# Nanobody substitutions at the surface of a colicin immunity protein

A tyrosine flanked by glutamates sits in a loop beside the otherwise helical binding site of the target, a colicin immunity protein from Enterobacterales. The binder is a nanobody. All structures and binding changes described here are computational predictions, not experimental observations.

Target sequence: MSIYLKDYIDSFIEKKITADEFADSYMSKWKCERDGNLLEKDEDHLSELLSSTFCLADMYNPDDDREEYELNEDQLRDGINKLVLDYLTKK

Starting nanobody sequence: QVQLQESGGGLVQAGGSLRLSCAVSGISPNINAWYWYRQAPGKQRELVAIIVGDFLKRYADSAKGRFTISRDNTKNTVYLQMDNLKPEDTAVYYCNAKHDGVDYWGQGTQVTVSS

The predicted pose of the binder on its target:
């Protein structure tokens, strides 16, 4: 059960941590749980949220050389918030 | 085994349009993100468009305003609508999908834009 990843997402959305802290750390935590076979145990909707969040974190770039498709902090938080809202409304 | 199949490529005149499709063959997993890349002869493969989930869309600068990515969850298919095509859009276009950290790639479809 990947409750720690979900709690970490919530902390970022609530602005308790910055995108710089969140993006790399989330991806590392996600990979650690994947390698420990913990992600396989998640329900489909939670698994979708956690994996989609990884994809957005991977597009985060804090610097001025950011490509058009890459995300700044506000865009990252907004995108993840939309993923969370989608998760909360699915059955 | 999950495999991706692109279709919809071909020869088109400059200013024309094409719609590429990328479908999962076999039993489909829940795909979290879809990407379109392209590679012109002698150049590096470049990202064109991304869709994450059902609605989060991002585009490379070269594609913005002309290309539109979309998906149809009932068909497990992603599309790239390409409008106002230019000769510099000539390339092999690849779809890429991510599911649980695993990348799946199609074989590519040739798009050729003549002047």
């Amino acid at each position: 059960m990947s409750i720690y990843l979900k709690d970490y997402i919530d902390s970022f959305i609530e602005k308790k941590i910055t995108a710089d802290e969140f993006a790399d750390s989330y991806m590392s935590k996600w990979k650690c749980e994947r390698d420990g076979n913990l992600l396989e145990k998640d329900e489909d909707h939670l698994s979708e949220l956690l994996s989609s969040t990884f994809c957005l974190a991977d597009m985060y770039n804090p610097d001025d050389d950011r490509e058009e498709y890459e995300l700044n902090e506000d865009q990252l938080r907004d995108g993840i918030n939309k993923l969370v809202l989608d998760y909360l409304t699915k059955k | 085994q999950v495999q991706l199949q692109e279709s919809g490529g071909g020869l088109v005149q400059a200013g024309g349009s094409l719609r590429l499709s990328c479908a999962v063959s076999g039993i489909s997993p829940n795909i979290n993100a879809w990407y379109w890349y392209r590679q012109a002869p002698g150049k590096q493969r470049e990202l064109v468009a991304i869709i994450v989930g059902d609605f989060l869309k991002r585009y490379a600068d070269s594609a913005k305003g002309r290309f539109t990515i979309s998906r149809d969850n009932t068909k497990n298919t992603v599309y790239l609508q390409m409008d106002n095509l230019k000769p510099e859009d000539t390339a092999v276009y690849y779809c890429n999908a991510k599911h649980d950290g695993v990348d799946y790639w199609g074989q590519g479809t040739q798009v050729t834009v003549s002047s």

Numbering is sequential along each chain and follows no antibody scheme. Initially, the nanobody's CDR1 rests against target Ser51 and Cys55, while CDR2 spans the helices and the loop carrying target Tyr69. Each mutant is built from, and compared with, the best design so far.

## The helical face

Changing binder asparagine 32 to histidine and aspartate 103 to asparagine is predicted to weaken binding greatly. Asn32 in CDR1 lies against target Ser51, whereas Asp103 in CDR3 has no stable partner. The mutant cannot be placed reliably on the target, so its contacts are unknown.

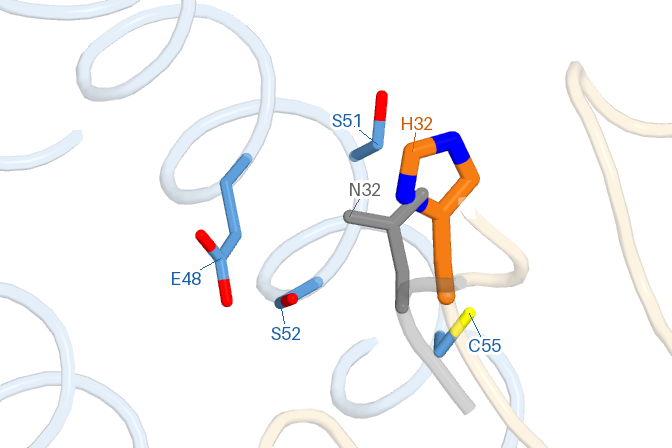
Asparagine 32 to histidine near target Ser51 and Cys55, with the old side chain gray, the new one orange and target residues blue. Throughout, dashed lines are the polar contacts of just the one model drawn; the discussion ignores those that don't recur across predictions.

Asparagine 32 to leucine, made alone, is also far inferior by the score and yields no dependable complex. Leucine is similar in size but nonpolar, which suggests that the surface around target Ser51 prefers a polar neighbor.

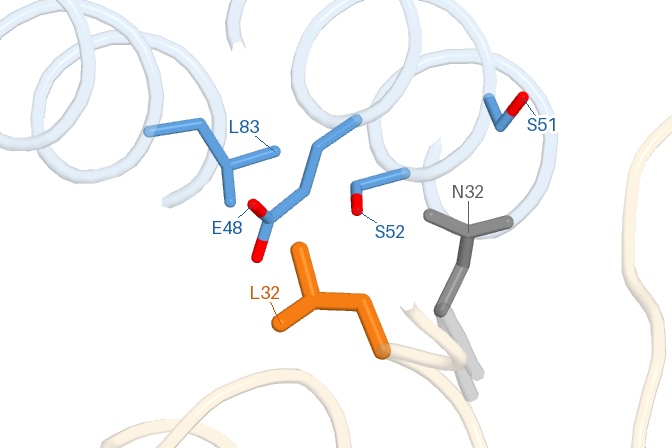
Asparagine 32 to leucine near target Glu48, Ser51 and Ser52.

A mutant combining asparagine 30 to valine, leucine 56 to methionine and lysine 98 to leucine is expected to reduce affinity sharply. Binder Leu56 in CDR2 nestles among target Leu56, Gly79, Lys82 and Leu83, while the other two positions make little contact. Methionine may fit that patch poorly, but the mutant's placement is uncertain and no substitution can be singled out.

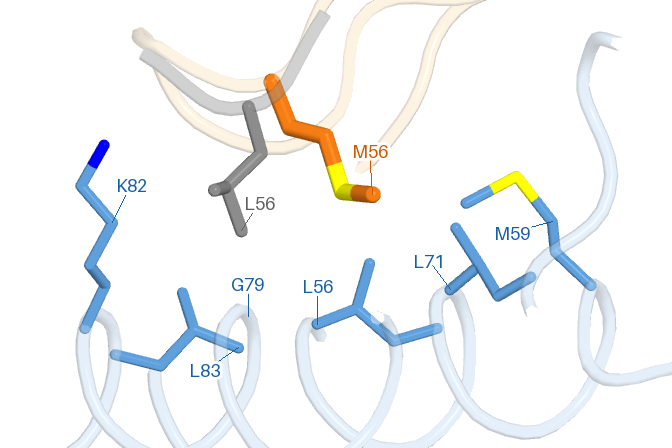
Leucine 56 to methionine among target Leu56, Gly79, Lys82 and Leu83.

## The target's Tyr69 loop and neighboring helices

Arginine 58 to lysine in CDR2 is predicted to be very harmful. The arginine hydrogen-bonds to the backbone of target Glu68, Tyr69 and Glu70 and lies against Tyr69 and Leu71. Lysine keeps the charge yet gives no reliable binding mode, so the loop probably needs the flat guanidinium group and its spread of hydrogen-bond donors.

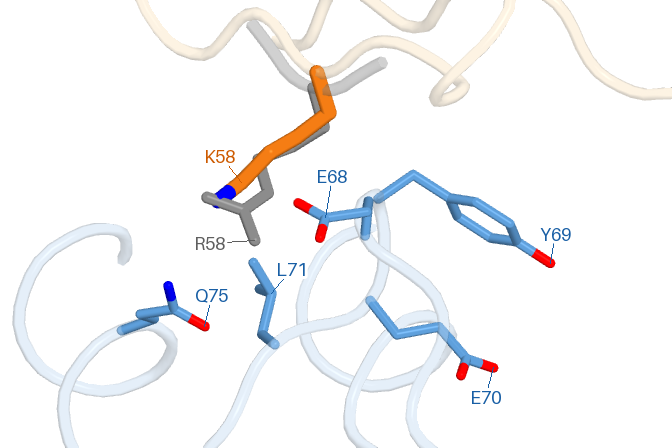
Arginine 58 to lysine beside target Glu68, Tyr69 and Glu70.

With arginine 58 to serine and aspartate 100 to asparagine, the nanobody is predicted to bind much worse. Its orientation is unresolved, but serine is probably too short to reach the target loop. Asp100 in CDR3 only grazes target Trp30, Arg34 and Ser51 beforehand.

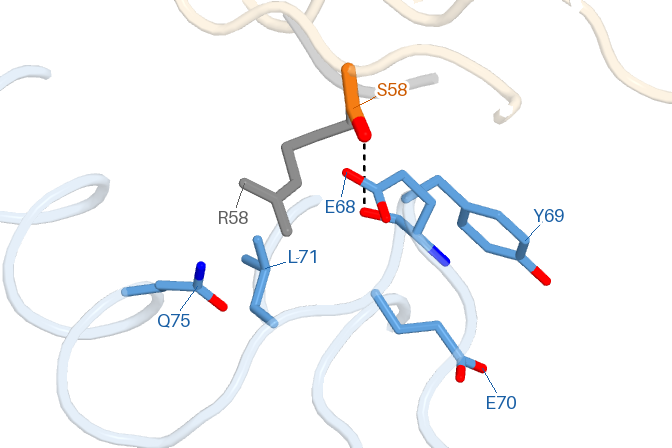
Arginine 58 to serine beside target Glu68, Tyr69 and Leu71.

Pairing leucine 56 to histidine with arginine 58 to glutamine is far inferior by the score. No trustworthy complex emerges. Plausibly, histidine brings polarity to a largely nonpolar patch, while glutamine lacks arginine's reach toward the target backbone.

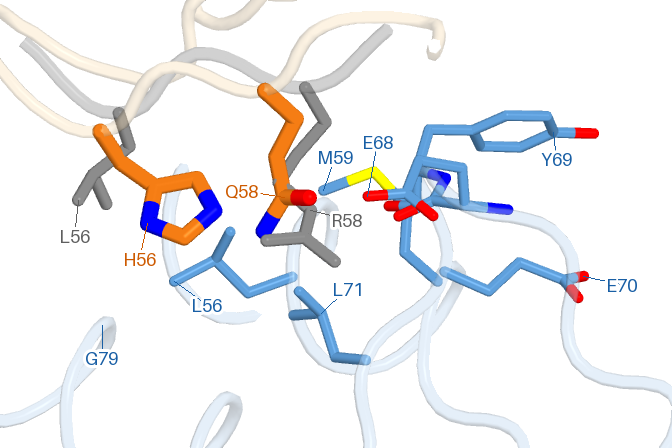
Arginine 58 to glutamine and leucine 56 to histidine near target Leu56, Met59 and Tyr69.

Together, isoleucine 50 to valine, phenylalanine 55 to aspartate and arginine 58 to alanine are expected to reduce affinity severely. Binder Ile50 contacts target Met59 and Tyr69, and binder Phe55 covers target Lys82, Leu83 and Asp86. All three CDR2 side chains shrink, which may explain why no clear binding mode remains.

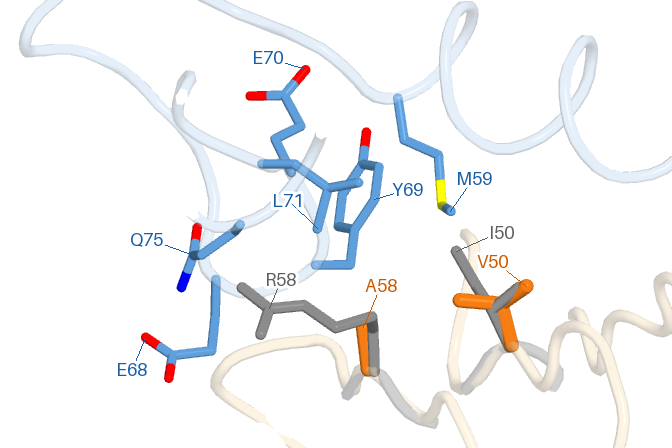
Arginine 58 to alanine and isoleucine 50 to valine near target Met59 and Tyr69.

Arginine 58 to glycine alone is predicted to weaken binding greatly. It removes the side chain that holds the target loop, and the nanobody's position again becomes uncertain.

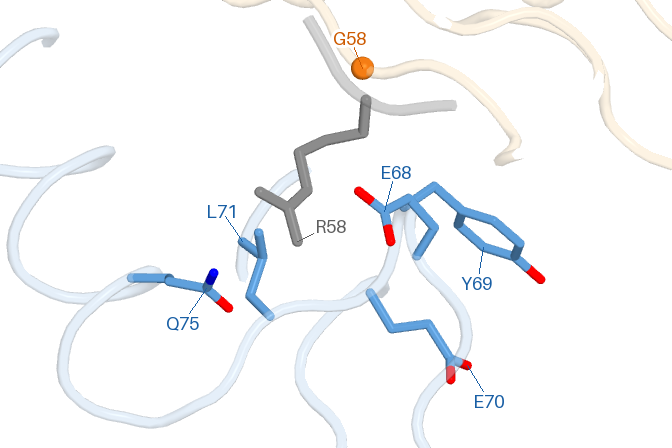
Arginine 58 to glycine beside target Glu68, Tyr69 and Glu70.

The mutant carrying arginine 58 to tyrosine and tyrosine 59 to arginine is predicted to bind far worse. Binder Tyr59 originally shares a main-chain hydrogen bond with target Tyr69. The swap gives no credible complex, suggesting that an arginine one position along cannot stand in for Arg58.

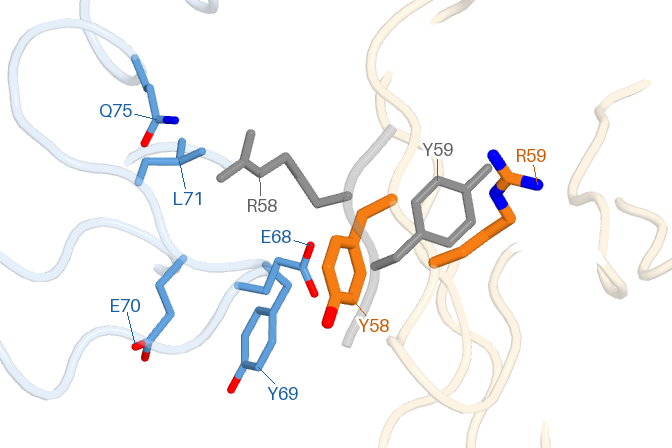
Arginine 58 to tyrosine and tyrosine 59 to arginine near target Glu68 and Tyr69.

Phenylalanine 55 to lysine is predicted to be very harmful by itself. Lysine could in principle pair with target Asp86, but no reliable structure supports this. Losing the ring's contact with target Leu83, or adding positive charge near target Lys82, may be responsible.

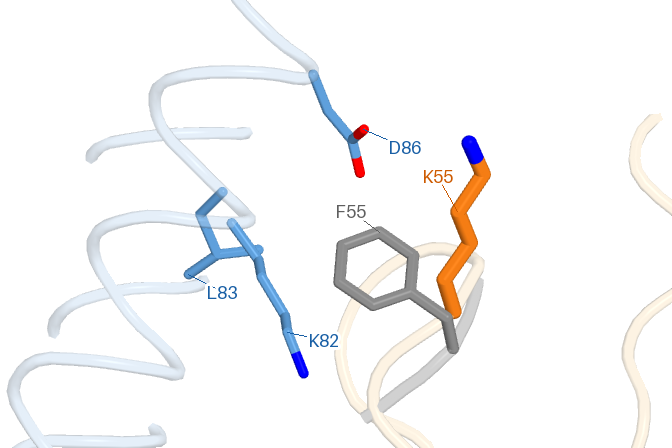
Phenylalanine 55 to lysine near target Lys82, Leu83 and Asp86.

Combining asparagine 32 to arginine, arginine 58 to lysine and tyrosine 59 to leucine is far inferior by the score. The substitutions affect the partners of target Ser51 and the Tyr69 loop, and the new contacts are undetermined. Given its effect alone, the lysine could account for the loss.

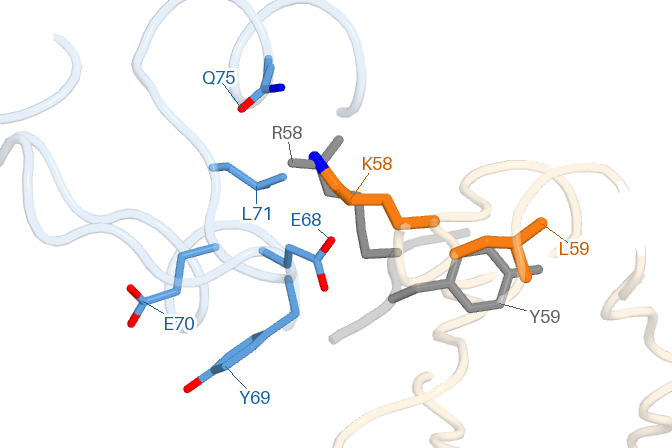
Arginine 58 to lysine and tyrosine 59 to leucine near target Tyr69 and Glu70.

## The helix facing CDR1

Changing asparagine 30 to serine, asparagine 32 to serine and alanine 33 to leucine is expected to reduce affinity markedly. Binder Ala33 sits directly against target Cys55, where leucine may be too bulky. Losing Asn32 could matter as much, and the complex is too uncertain to tell.

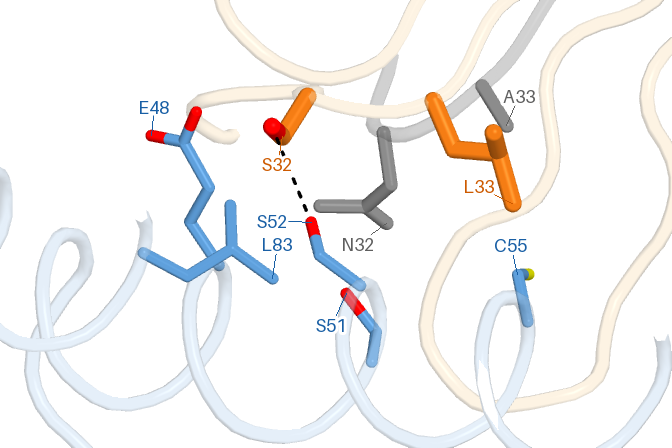
Asparagine 32 to serine and alanine 33 to leucine near target Ser51 and Cys55.

Asparagine 30 to histidine is predicted to be harmless, with no clear gain. Histidine reaches target Asp44 where asparagine has no lasting contact, but this apparently adds little. The starting nanobody remains the best design so far.

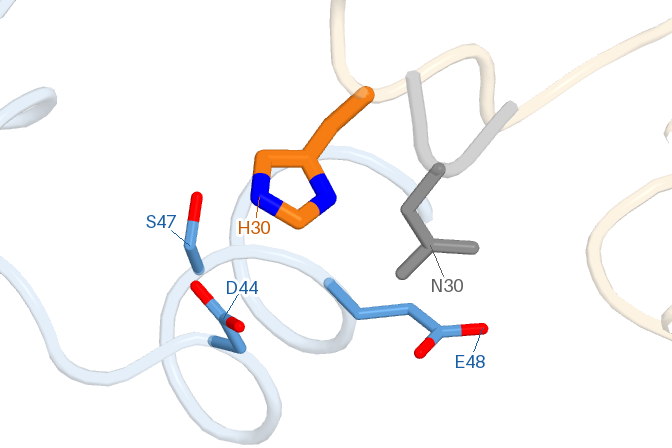
Asparagine 30 to histidine near target Asp44, Ser47 and Glu48.

## The surfaces facing CDR2 and CDR3

Aspartate 54 to asparagine with aspartate 100 to phenylalanine is predicted to strengthen binding, and both are carried forward. Binder residue 54 skims target Lys90 before and after. Phe100 stays loosely near target Trp30 and Arg34 and brushes Leu39 in place of Ser51, while binder Asn32 gains contact with target Ser52. These light contacts explain little, though removing negative charge near an acidic target may help.

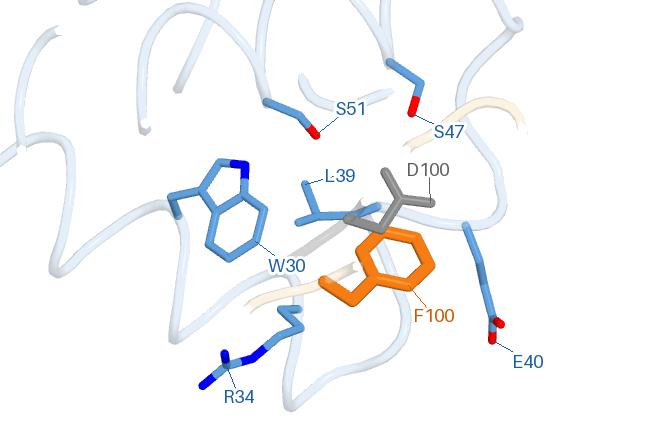
Aspartate 100 to phenylalanine near target Trp30, Arg34 and Leu39.

On this background, tyrosine 35 to lysine, phenylalanine 55 to methionine and glycine 101 to lysine give a mutant predicted to bind much worse. Binder Tyr35 lightly touches target Cys55, as binder Gly101 does target Trp30 and Arg34. With no dependable new structure, loss of the Phe55 ring and repulsion from target Arg34 are only possible causes.

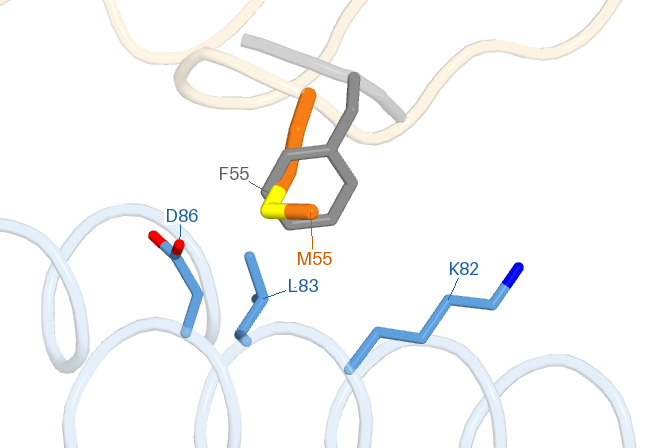
Phenylalanine 55 to methionine near target Lys82, Leu83 and Asp86.

Tyrosine 35 to arginine, phenylalanine 55 to proline and tyrosine 59 to histidine are jointly predicted to be very harmful. Both tyrosines make only marginal contact in the best design so far. Proline removes the aromatic ring at binder position 55 and may distort CDR2, although the mutant cannot be positioned well enough to check.

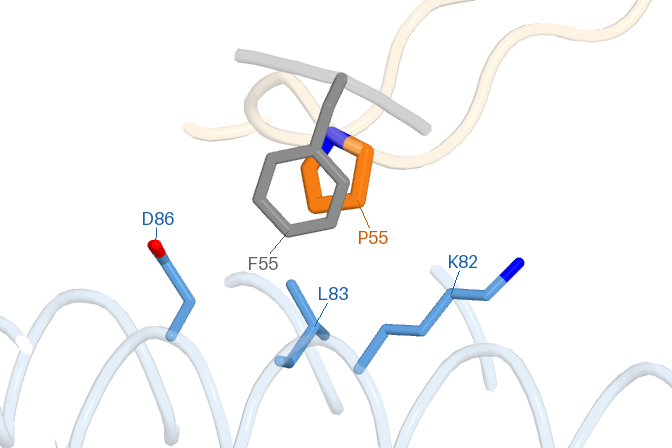
Phenylalanine 55 to proline near target Lys82, Leu83 and Asp86.

Proline 29 to serine, leucine 56 to isoleucine and lysine 98 to arginine are together expected to enhance affinity greatly, and all are kept. Unlike Lys98, which has no steady partner, Arg98 in CDR3 lies against target Cys55 and forms a salt bridge with target Asp58. Ile56 keeps leucine's neighbors, and Ser29 gives up a faint contact with target Asp44. Elsewhere, binder Asn54 gains a hydrogen bond to target Asp86, binder Arg58 meets target Met59 and binder Phe100 meets target Ser47, while binder Phe55 leaves target Lys82. The salt bridge is a likely contributor, but no mutant isolates it.

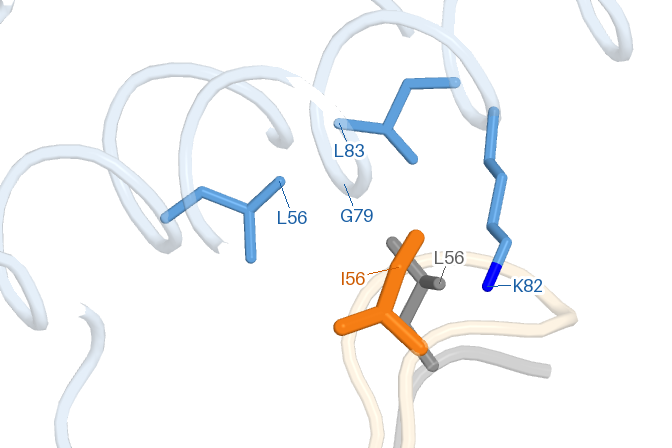
Leucine 56 to isoleucine among target Leu56, Gly79, Lys82 and Leu83.

Phenylalanine 100 to arginine is superior by the score and is retained. The ring's contact with target Ser47 and Ser51 gives way to a salt bridge with Asp44 and a hydrogen bond to Ser47. Binder Asn30 also gains a hydrogen bond to target Glu48. A charged donor seems to suit this polar, acidic stretch better than a nonpolar ring.

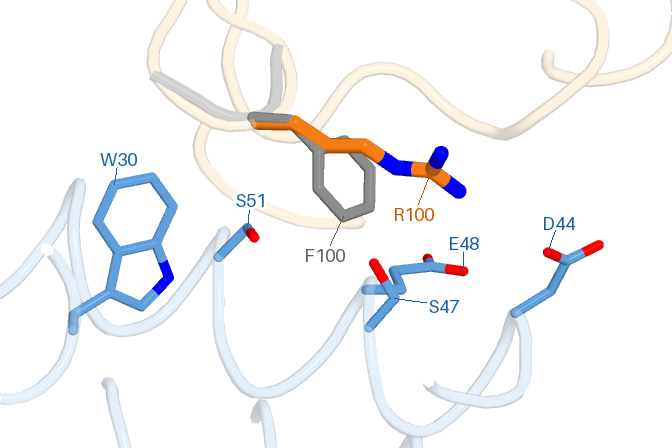
Phenylalanine 100 to arginine near target Asp44, Ser47 and Ser51.

Glycine 53 to aspartate with glycine 101 to aspartate is predicted to weaken binding, so neither is kept. Both glycines make only slight contact. Binder Asp101 presses against target Trp30 and forms a salt bridge with Arg34, and binder Arg100 also reaches Trp30. However, binder Asp53 settles on target Leu83, close to the like-charged Asp86. Binder Asn54 loses its hydrogen bond to that aspartate, and binder Asn32 and Ile56 lose contact with target Ser52 and Lys82, respectively. The repulsion and these losses may outweigh the new salt bridge.

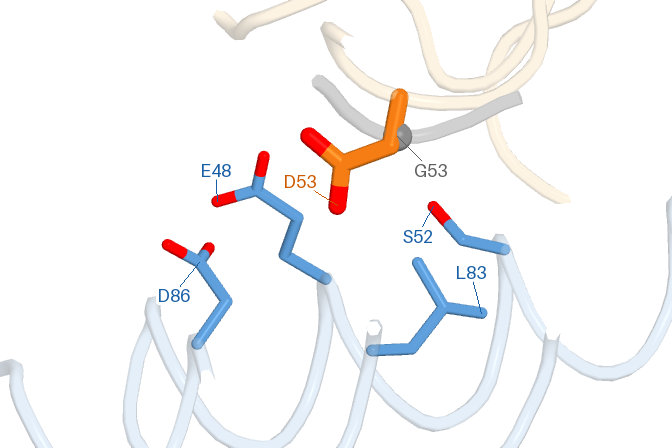
Glycine 53 to aspartate near target Ser52, Leu83 and Asp86.

## The whole interface

The best design overall carries proline 29 to serine, aspartate 54 to asparagine, leucine 56 to isoleucine, lysine 98 to arginine and aspartate 100 to arginine. It is predicted to bind far better than the starting nanobody, and its interface is modelled with confidence.

Final nanobody sequence: QVQLQESGGGLVQAGGSLRLSCAVSGISSNINAWYWYRQAPGKQRELVAIIVGNFIKRYADSAKGRFTISRDNTKNTVYLQMDNLKPEDTAVYYCNARHRGVDYWGQGTQVTVSS

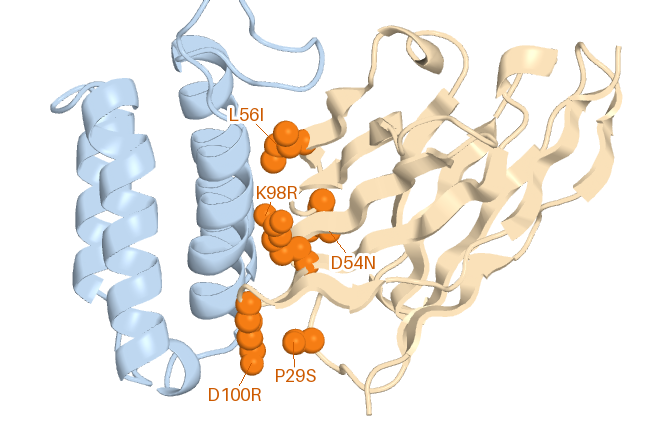
The final complex, with the target pale blue, the binder pale orange and side chains that differ from the start as orange spheres.

The predictions favor a binder with arginine at position 58 to hydrogen-bond to the backbone of the target's Tyr69 loop, supported by nonpolar Leu47 and Ile50 and by Lys64 opposite target Glu68. Against the helices, they favor a compact polar residue at binder position 32, small nonpolar ones at 33 and 52, phenylalanine at 55 and a branched aliphatic side chain at 56. The target's acidic residues are best met by hydrogen-bond donors, with binder Arg98 at Asp58, Arg100 at Asp44 and Asn54 at Asp86, although only Arg100 is tested alone. The predictions disfavor replacing binder Asn32, Phe55 or Arg58, the last even with lysine, and, less certainly, placing negative charge near target Asp86.